The starting design is a 66-residue minibinder that lays its second and third helices against a Phage-Barnase-EndoU-ColicinE5/D-RelE like nuclease 3 domain-containing protein from Bacteroidota. All structures and binding effects described here, however plausible, come from computation and have not been measured.

Target sequence: MSKIAGLFAAAHQGLVENETLEFGCFPNFVAQKINMETGVNIKGAKRLITSSGISHAIKQHGNDQLEKQRGQKGLTVSDFELIPTIIANYDRVEKGHENRGCKGLLFIKQINDVDYYVAMKLRTNGGDSKLEFATMYAKHKKSQCINTPASNKLL

Starting design: QFKSFSPESRKEFLKLYKEVSKKLKEQKNYQLFRLLKKALKKEFKKGNLDAAIEINKQVLELLEYQ

Structure prediction before any mutation:
């Protein structure tokens, strides 16, 4: 069982303790590229995924029937296991919305016929910065949307 | 120049670069591979093989998830 699957199980079971999986920083040259593309400086920030972050994403995006009503895919444990791959091999990265003073990044990658959107939040406390998983959503790729003529590109 | 570095440092760099290159190709992460090569070339121009070794270690960590 992967370490992310362990976080998923903790989140799905509703465990009170917030479990954390910590990864190292991005390589400096990657952080520099992301800063150039987004204006968000993540140099030195360790990456975090927590069971509370996964629980939030499940609550928002885990019901496949509800997600299909808004053109999205319901999230499963296999989708969360893709997070390290998505942030290591993203197709593009954008500045996310600022929330409560925290800058964000949105990592975007198409895997097969699914577009994944991984939101990370940058928390800075006294010079100690962490890039924390905030949420994820996924959309099945569609070749054309008749009711949205300007938005038919997923790549 | 690469040949001007100590044999031990060259061996460590080549071992790490071989492993990182293999993983990048297996994952089809060609964008990161191009950026890695550019970053390594920059450090070689500075004569800083230790930094090039560290870059490979950092990329290897990025490619390995737990």
């Amino acid at each position: 069982m992967s370490k992310i699957a362990g976080l998923f199980a903790a989140a799905h079971q509703g465990l009170v303790e917030n479990e954390t999986l910590e990864f190292g920083c991005f390589p400096n040259f990657v952080a520099q590229k992301i800063n150039m593309e987004t204006g968000v400086n993540i140099k030195g920030a360790k990456r975090l995924i927590t069971s509370s972050g996964i629980s939030h994403a499940i609550k928002q995006h885990g019901n496949d029937q509800l997600e299909k009503q808004r053109g999205q895919k319901g999230l499963t444990v296999s989708d969360f296991e893709l997070i390290p791959t998505i942030i290591a091999n993203y197709d593009r990265v954008e500045k996310g919305h600022e929330n409560r003073g925290c800058k964000g990044l949105l990592f975007i990658k198409q895997i097969n016929d699914v577009d994944y959107y991984v939101a990370m939040k940058l928390r800075t406390n006294g010079g100690d910065s962490k890039l924390e998983f905030a949420t994820m959503y996924a959309k099945h790729k569609k070749s054309q949307c008749i009711n949205t003529p300007a938005s038919n590109k997923l790549l | 120049q690469f040949k001007s570095f100590s044999p031990e440092s060259r061996k460590e760099f080549l071992k790490l670069y071989k492993e990182v290159s293999k993983k990048l190709k297996e994952q089809k992460n060609y964008q990161l591979f191009r950026l890695l090569k550019k970053a390594l070339k920059k450090e070689f121009k500075k004569g800083n093989l230790d930094a090039a070794i560290e870059i490979n270690k950092q990329v290897l960590e990025l490619l390995e998830y737990q």

The binder's Leu32, Leu35, Leu36, Ala39, Ile55 and Val59 surround the target's Phe29. Further along the third helix, Gln58 and Leu62 meet the target's Pro27, and Tyr65 reaches its Pro84 and Thr85. The binder's Gln27 and Asn29 form hydrogen bonds near the target's Ala88 and Asn89. Each variant is made from, and compared with, the best design so far, called the parent sequence.

We begin with Lys28→Gly, at a binder loop residue that only grazes the target's Asn89. The predicted outcome is a loss. Glycine makes no lasting contact, and with so little interface given up, the cost may come from a more flexible loop.

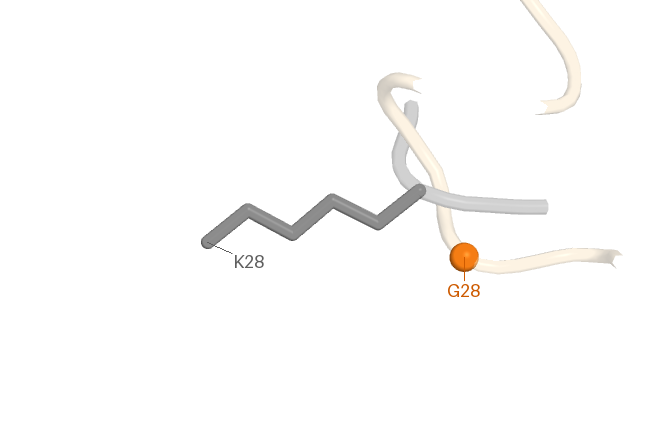
Lys28→Gly, with no target residue near enough to draw; in the close-ups, old side chains are gray, new ones orange and target residues blue. Throughout, dashed lines are the polar contacts of just the one model drawn; some don't hold up in repeat predictions, and the text doesn't count them.

Leu35→Phe and Ala39→Ile come together in the second helix. Both old residues touch the target's Phe29, and Leu35 also meets its Lys33. This variant is predicted to bind about as well as the parent sequence, which stays. The larger side chains keep the same partners, and the binder's Gln58 adds a hydrogen bond to the backbone of the target's Asn28. This edge seems to accept extra bulk without rewarding it.

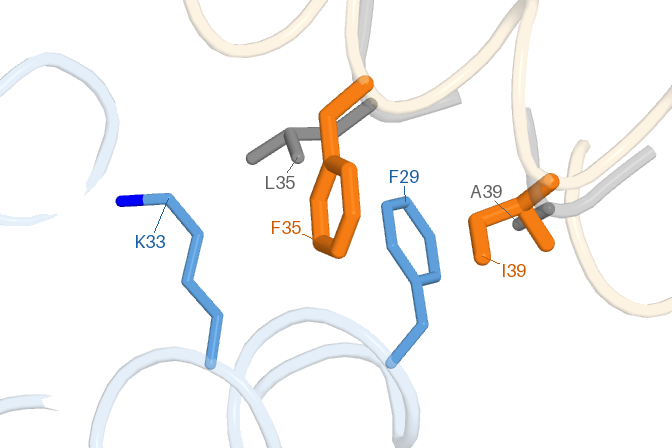
Leu35→Phe and Ala39→Ile with the target's Phe29 and Lys33.

Lys28→Gly returns alongside Glu61→Asp, where the glutamate hydrogen-bonds to the backbone of the target's Gly24. The modelled complex is less tight than the parent's. Asp61 keeps that bond and adds a salt bridge to the target's Arg47, while Gly28 again has no steady partner. The glycine alone could account for the loss, leaving the aspartate's own effect unknown.

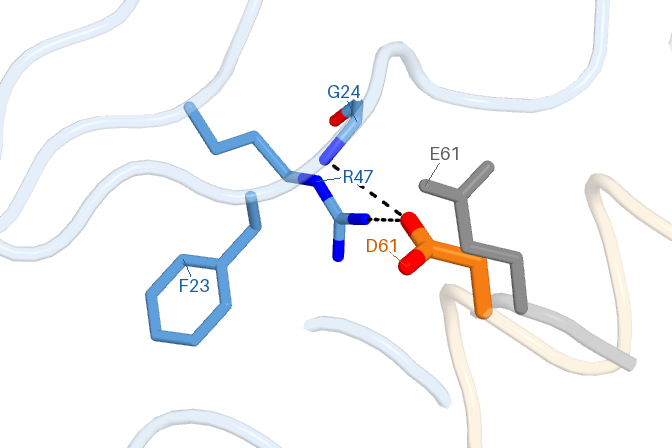
Glu61→Asp with the target's Phe23, Gly24 and Arg47.

Next are Leu62→Trp and Tyr65→Phe. Leu62 lies against the target's Phe26, Pro27 and Ala88, while Tyr65 touches Pro84 and hydrogen-bonds to Thr85. The computed result is a large loss. Trp62 reaches further, to the target's Arg47 and Ile87, and Phe65 adds Ile4 and Phe23. However, the bond to Thr85 goes with the hydroxyl, and the binder's Gln27 loses its backbone bond to the target's Asn89. Crowding by the tryptophan or the missing bonds could be responsible.

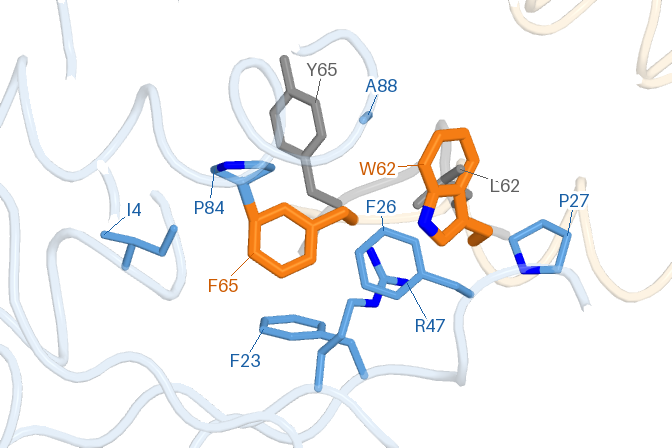
Leu62→Trp and Tyr65→Phe with target residues including Phe23, Pro27, Arg47 and Pro84.

Leu62→Met changes the same leucine and is paired with Gln66→Leu, at the binder's terminal residue, which touches the target's Lys3. This variant is a stronger binder in the prediction and becomes the parent sequence. Met62 keeps the leucine's partners and adds the target's Arg47, and Leu66 settles on Pro84 and Ala88. The binder's Gln58 also bonds to the backbone of the target's Asn28, and its Tyr65 meets the target's Gly24. Better coverage of nonpolar surface is a likely reason, though the two edits cannot be separated here.

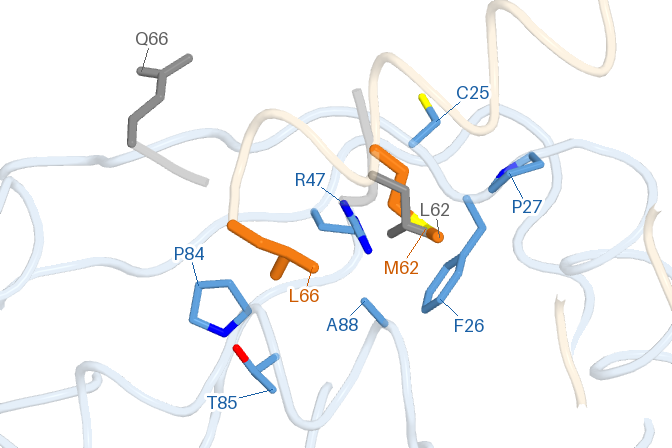
Leu62→Met and Gln66→Leu with target residues including Pro27, Arg47, Pro84 and Ala88.

Leu66→Phe enlarges the side chain resting on the target's Pro84 and Ala88. The complex is expected to be far less tight. Phe66 keeps both partners and adds Thr85, while the binder's Tyr65 shifts from the target's Gly24 toward Pro84. The contacts do not explain so large a drop, although a rigid ring may fit this spot poorly.

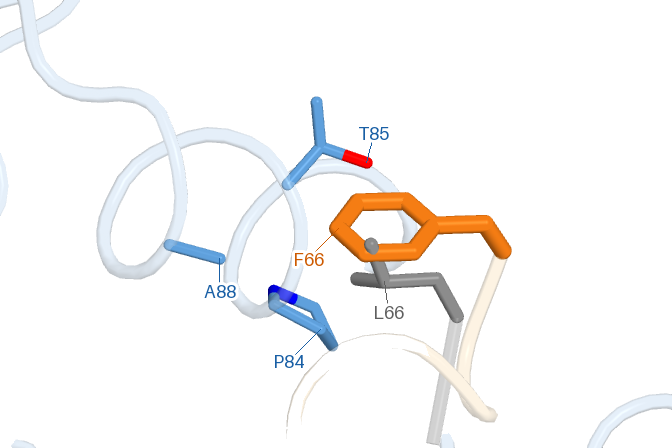
Leu66→Phe with the target's Pro84, Thr85 and Ala88.

Ile55→Leu and Val59→Met alter two third-helix residues that touch the target's Phe29, with Val59 also meeting Pro27. The prediction is a heavy loss. The variant cannot be placed reliably on the target, so its contacts are unknown. Both old residues branch close to the backbone, and that compact shape may matter around the phenylalanine ring.

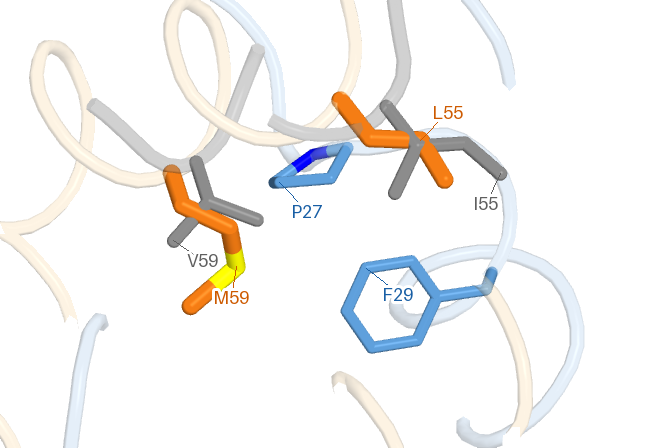
Ile55→Leu and Val59→Met with the target's Pro27 and Phe29.

Leu32→Val and Leu35→Val shorten two second-helix residues that contact the target's Phe29 and, for Leu35, Lys33. This variant is predicted to be a much weaker binder. Again no dependable binding arrangement emerges. Valine has less reach than leucine and is less at home in a helix, so two together may loosen this side of the interface.

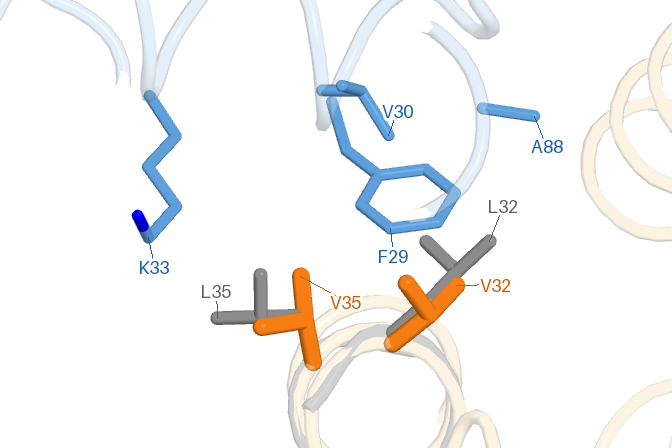
Leu32→Val and Leu35→Val, overlaid on the parent's pose, with the target's Phe29, Val30, Lys33 and Ala88.

Leu66→Gln puts the original residue back in place of the leucine on the target's Pro84 and Ala88. The modelled complex is looser than the parent's. Gln66 only brushes the target's Thr85, and the binder's Tyr65 trades Gly24 for Leu21 and Pro84 on the target. Since Met62 is still present, this isolates a contribution from Leu66, probably through covering a nonpolar patch that suits an amide less well.

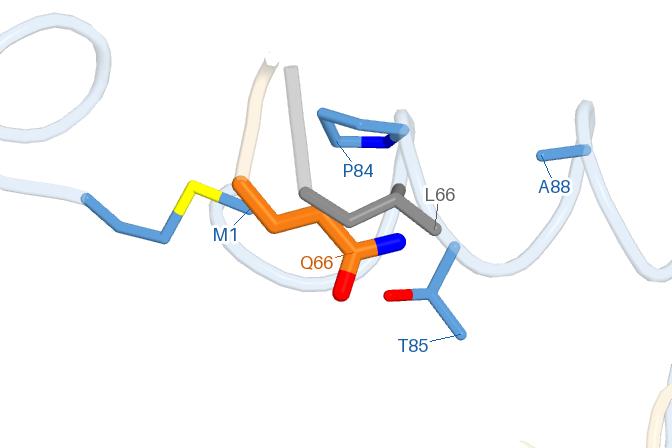
Leu66→Gln with target residues including Pro84, Thr85 and Ala88.

Gln58→Lys replaces a residue that leans on the target's Pro27 and hydrogen-bonds to the backbone of Asn28. The computed outcome is a large loss. Lys58 keeps the proline contact but not the bond. A neutral amide can both donate and accept hydrogen bonds, whereas lysine only donates and brings a charge that may be costly so close to the target.

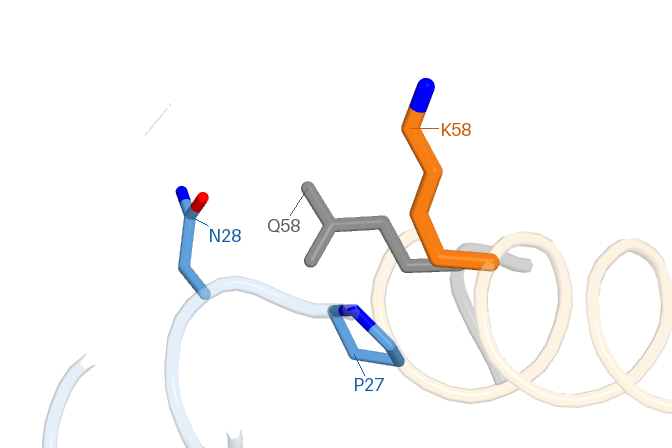
Gln58→Lys with the target's Pro27 and Asn28.

Tyr65→Trp changes the ring that now lies on the target's Phe23 and Gly24. The variant is expected to bind more weakly than the parent sequence. Trp65 keeps Phe23, leaves Gly24 and spreads to the target's Ile4, Leu21 and Pro84. Touching more residues need not mean fitting better, and the larger ring may sit less snugly.

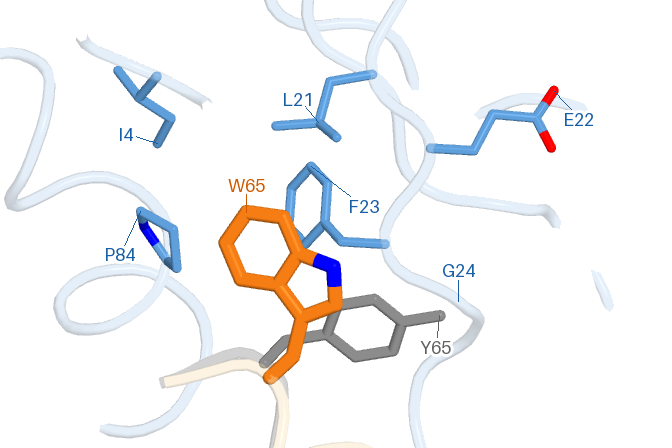
Tyr65→Trp with target residues including Ile4, Leu21, Phe23 and Pro84.

Leu36→Met is combined with Met62→Trp. Leu36 touches the target's Phe29, and Met62 touches Phe26, Pro27, Arg47 and Ala88. The predicted complex is much less tight. Both new residues keep these partners, although the binder's Tyr65 leaves the target's Gly24. Both Trp62 variants fare badly, which suggests that the double ring is too large, but each carries a second edit.

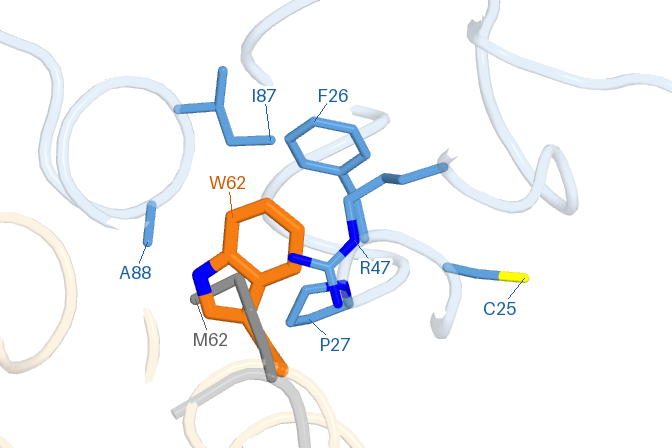
Met62→Trp with target residues including Phe26, Pro27, Arg47 and Ala88.

Gln58→Phe puts an aromatic ring in place of the amide beside the target's Pro27 and Asn28. The predicted effect is a large loss. No trustworthy pose is found. Like the lysine, phenylalanine lacks the amide that bonds to the target's backbone, so this position appears to need a specific polar fit.

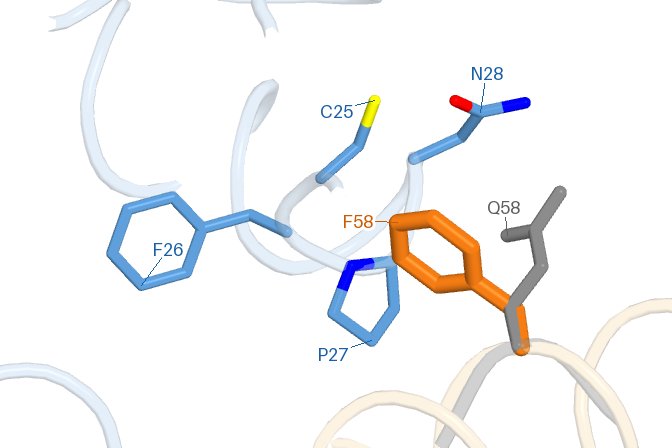
Gln58→Phe, overlaid on the parent's pose, with the target's Cys25, Phe26, Pro27 and Asn28.

Gln31→Arg comes with Met62→Leu. Gln31 makes only glancing contact with the target's Lys33 and Tyr90, while Met62 spans Phe26, Pro27, Arg47 and Ala88. This variant is a weaker binder in the model. Arg31 rests on the target's Tyr90, Leu62 keeps only Pro27 and Ala88, and the binder's Tyr65 leaves the target's Gly24. Either the shorter reach at 62 or a new positive charge near the target's Lys33 could contribute.

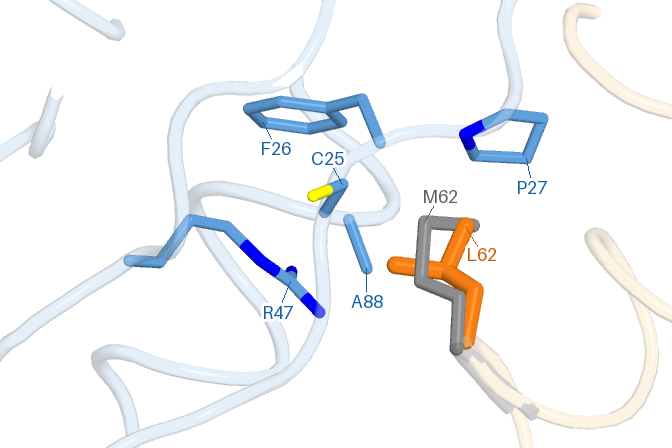
Met62→Leu with target residues including Phe26, Pro27, Arg47 and Ala88.

Leu32→Val and Leu66→Met change one leucine on the target's Phe29 and another on its Pro84 and Ala88. The complex is computed to hold less tightly than the parent's. The old partners remain, with Val32 adding the target's Val30 and Met66 adding Thr85, while the binder's Tyr65 again leaves the target's Gly24. The contacts offer no clear explanation, and either edit could be the cause.

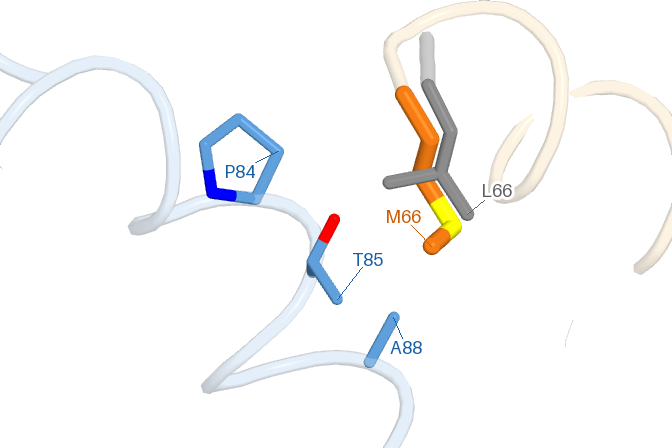
Leu66→Met with the target's Pro84, Thr85 and Ala88.

Gln31→Trp and Met62→Glu replace the glutamine skimming the target's Lys33 and Tyr90 and the methionine in the site around its Pro27. The predicted outcome is a large loss. Trp31 lies against Lys33 and Tyr90, and Glu62 forms a salt bridge with the target's Arg47 but loses Phe26. The binder's Asn29 also loses its bond to the target's Ala88, and Leu36 comes off the target's Phe29. A salt bridge may not repay placing a charge in a mostly nonpolar site, though the tryptophan could also be disturbing the fit.

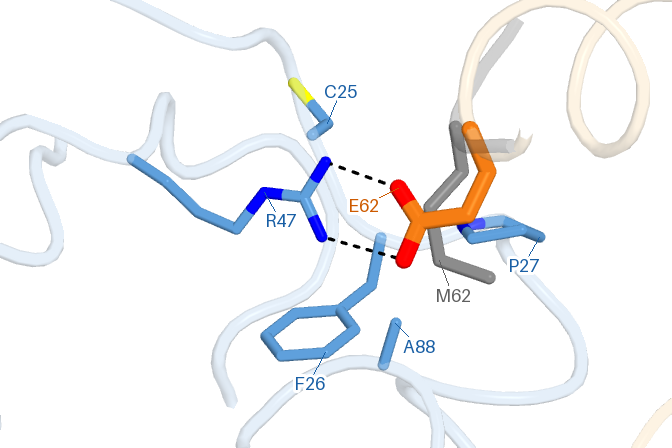
Met62→Glu with target residues including Phe26, Pro27, Arg47 and Ala88.

Met62→Phe is made alone, at the residue touching the target's Phe26, Pro27, Arg47 and Ala88. The variant is predicted to be a stronger binder and becomes the parent sequence. Phe62 keeps all those partners, and its backbone accepts a hydrogen bond from Arg47. A single flat ring probably fills the site well, enough to outweigh the binder's Tyr65 and Leu66 letting go of the target's Gly24 and Ala88, respectively.

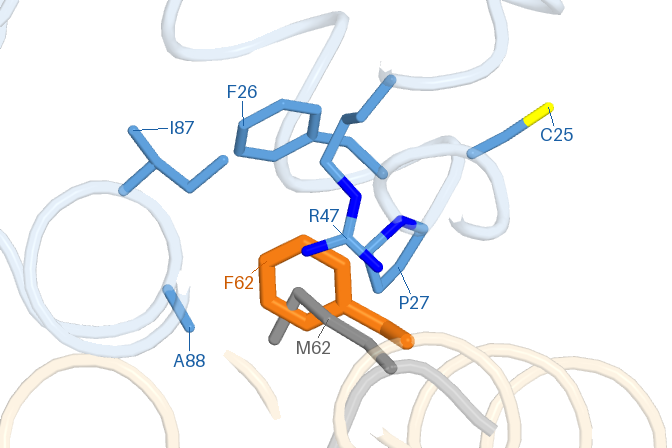
Met62→Phe with target residues including Phe26, Pro27, Arg47 and Ala88.

Asn29→Leu is paired with Phe62→Leu. The binder's Asn29 touches the target's Asn89 and hydrogen-bonds to the backbone of Ala88, while Phe62 has the contacts just described. The modelled complex is tighter than the parent's, and both edits are kept. Leu29 rests against the target's Asn89, which now bonds to the backbone of the binder's Tyr30 and Gln31. Leu62 touches only Pro27 and Ala88. The binder's Leu32 and Leu35 also leave the target's Phe29, and Val59 leaves its Pro27. The gain plausibly comes from the loop and the start of the second helix resettling around Asn89, but neither edit is tested alone on this parent.

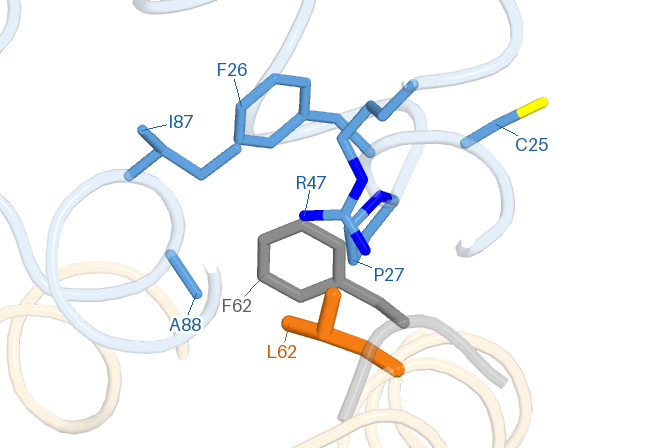
Phe62→Leu with target residues including Phe26, Pro27, Arg47 and Ala88.

That variant is the best design overall, with a confidently modelled interface and far stronger predicted binding than the start. Because position 62 has returned to leucine, the only net edits are Asn29→Leu and Gln66→Leu.

Final design: QFKSFSPESRKEFLKLYKEVSKKLKEQKLYQLFRLLKKALKKEFKKGNLDAAIEINKQVLELLEYL

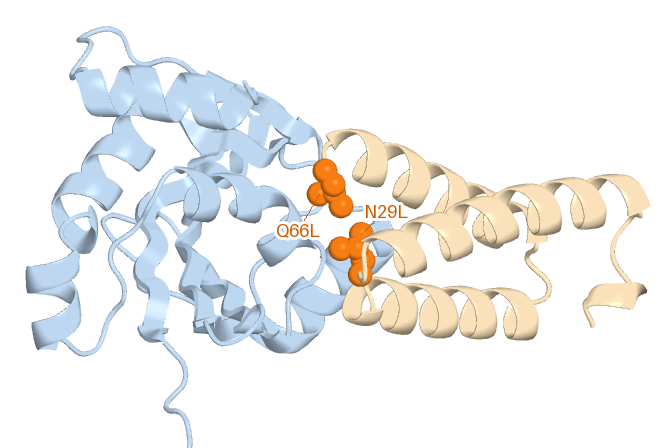
The whole final complex, with the target pale blue, the binder pale orange and the side chains that differ from the start as orange spheres.

For this target, the predictions favor nonpolar side chains around its Phe29, supplied by the binder's Leu36, Ala39, Ile55 and Val59, and a glutamine at binder position 58 to bond with the backbone of the target's Asn28. They favor leucine at binder position 66 against the target's Pro84, and tyrosine at 65 beside its Phe23 and Gly24. Binder position 62 suits a medium-sized hydrophobic residue over the target's Pro27 and Ala88: phenylalanine beats methionine directly, while leucine serves in the best design together with Leu29. In that design, the backbone of binder residues 30 to 32 hydrogen-bonds to the target's Asn89.

The predictions disfavor glycine at binder position 28, lysine or phenylalanine at 58, tryptophan at 65, and phenylalanine or glutamine at 66. On the weaker evidence of paired edits, they also argue against tryptophan or glutamate at 62, valines at 32 and 35, and reshaping 55 and 59 together. Extra contacts or a new salt bridge do not by themselves bring better predicted binding, and shape and polarity appear to count for more.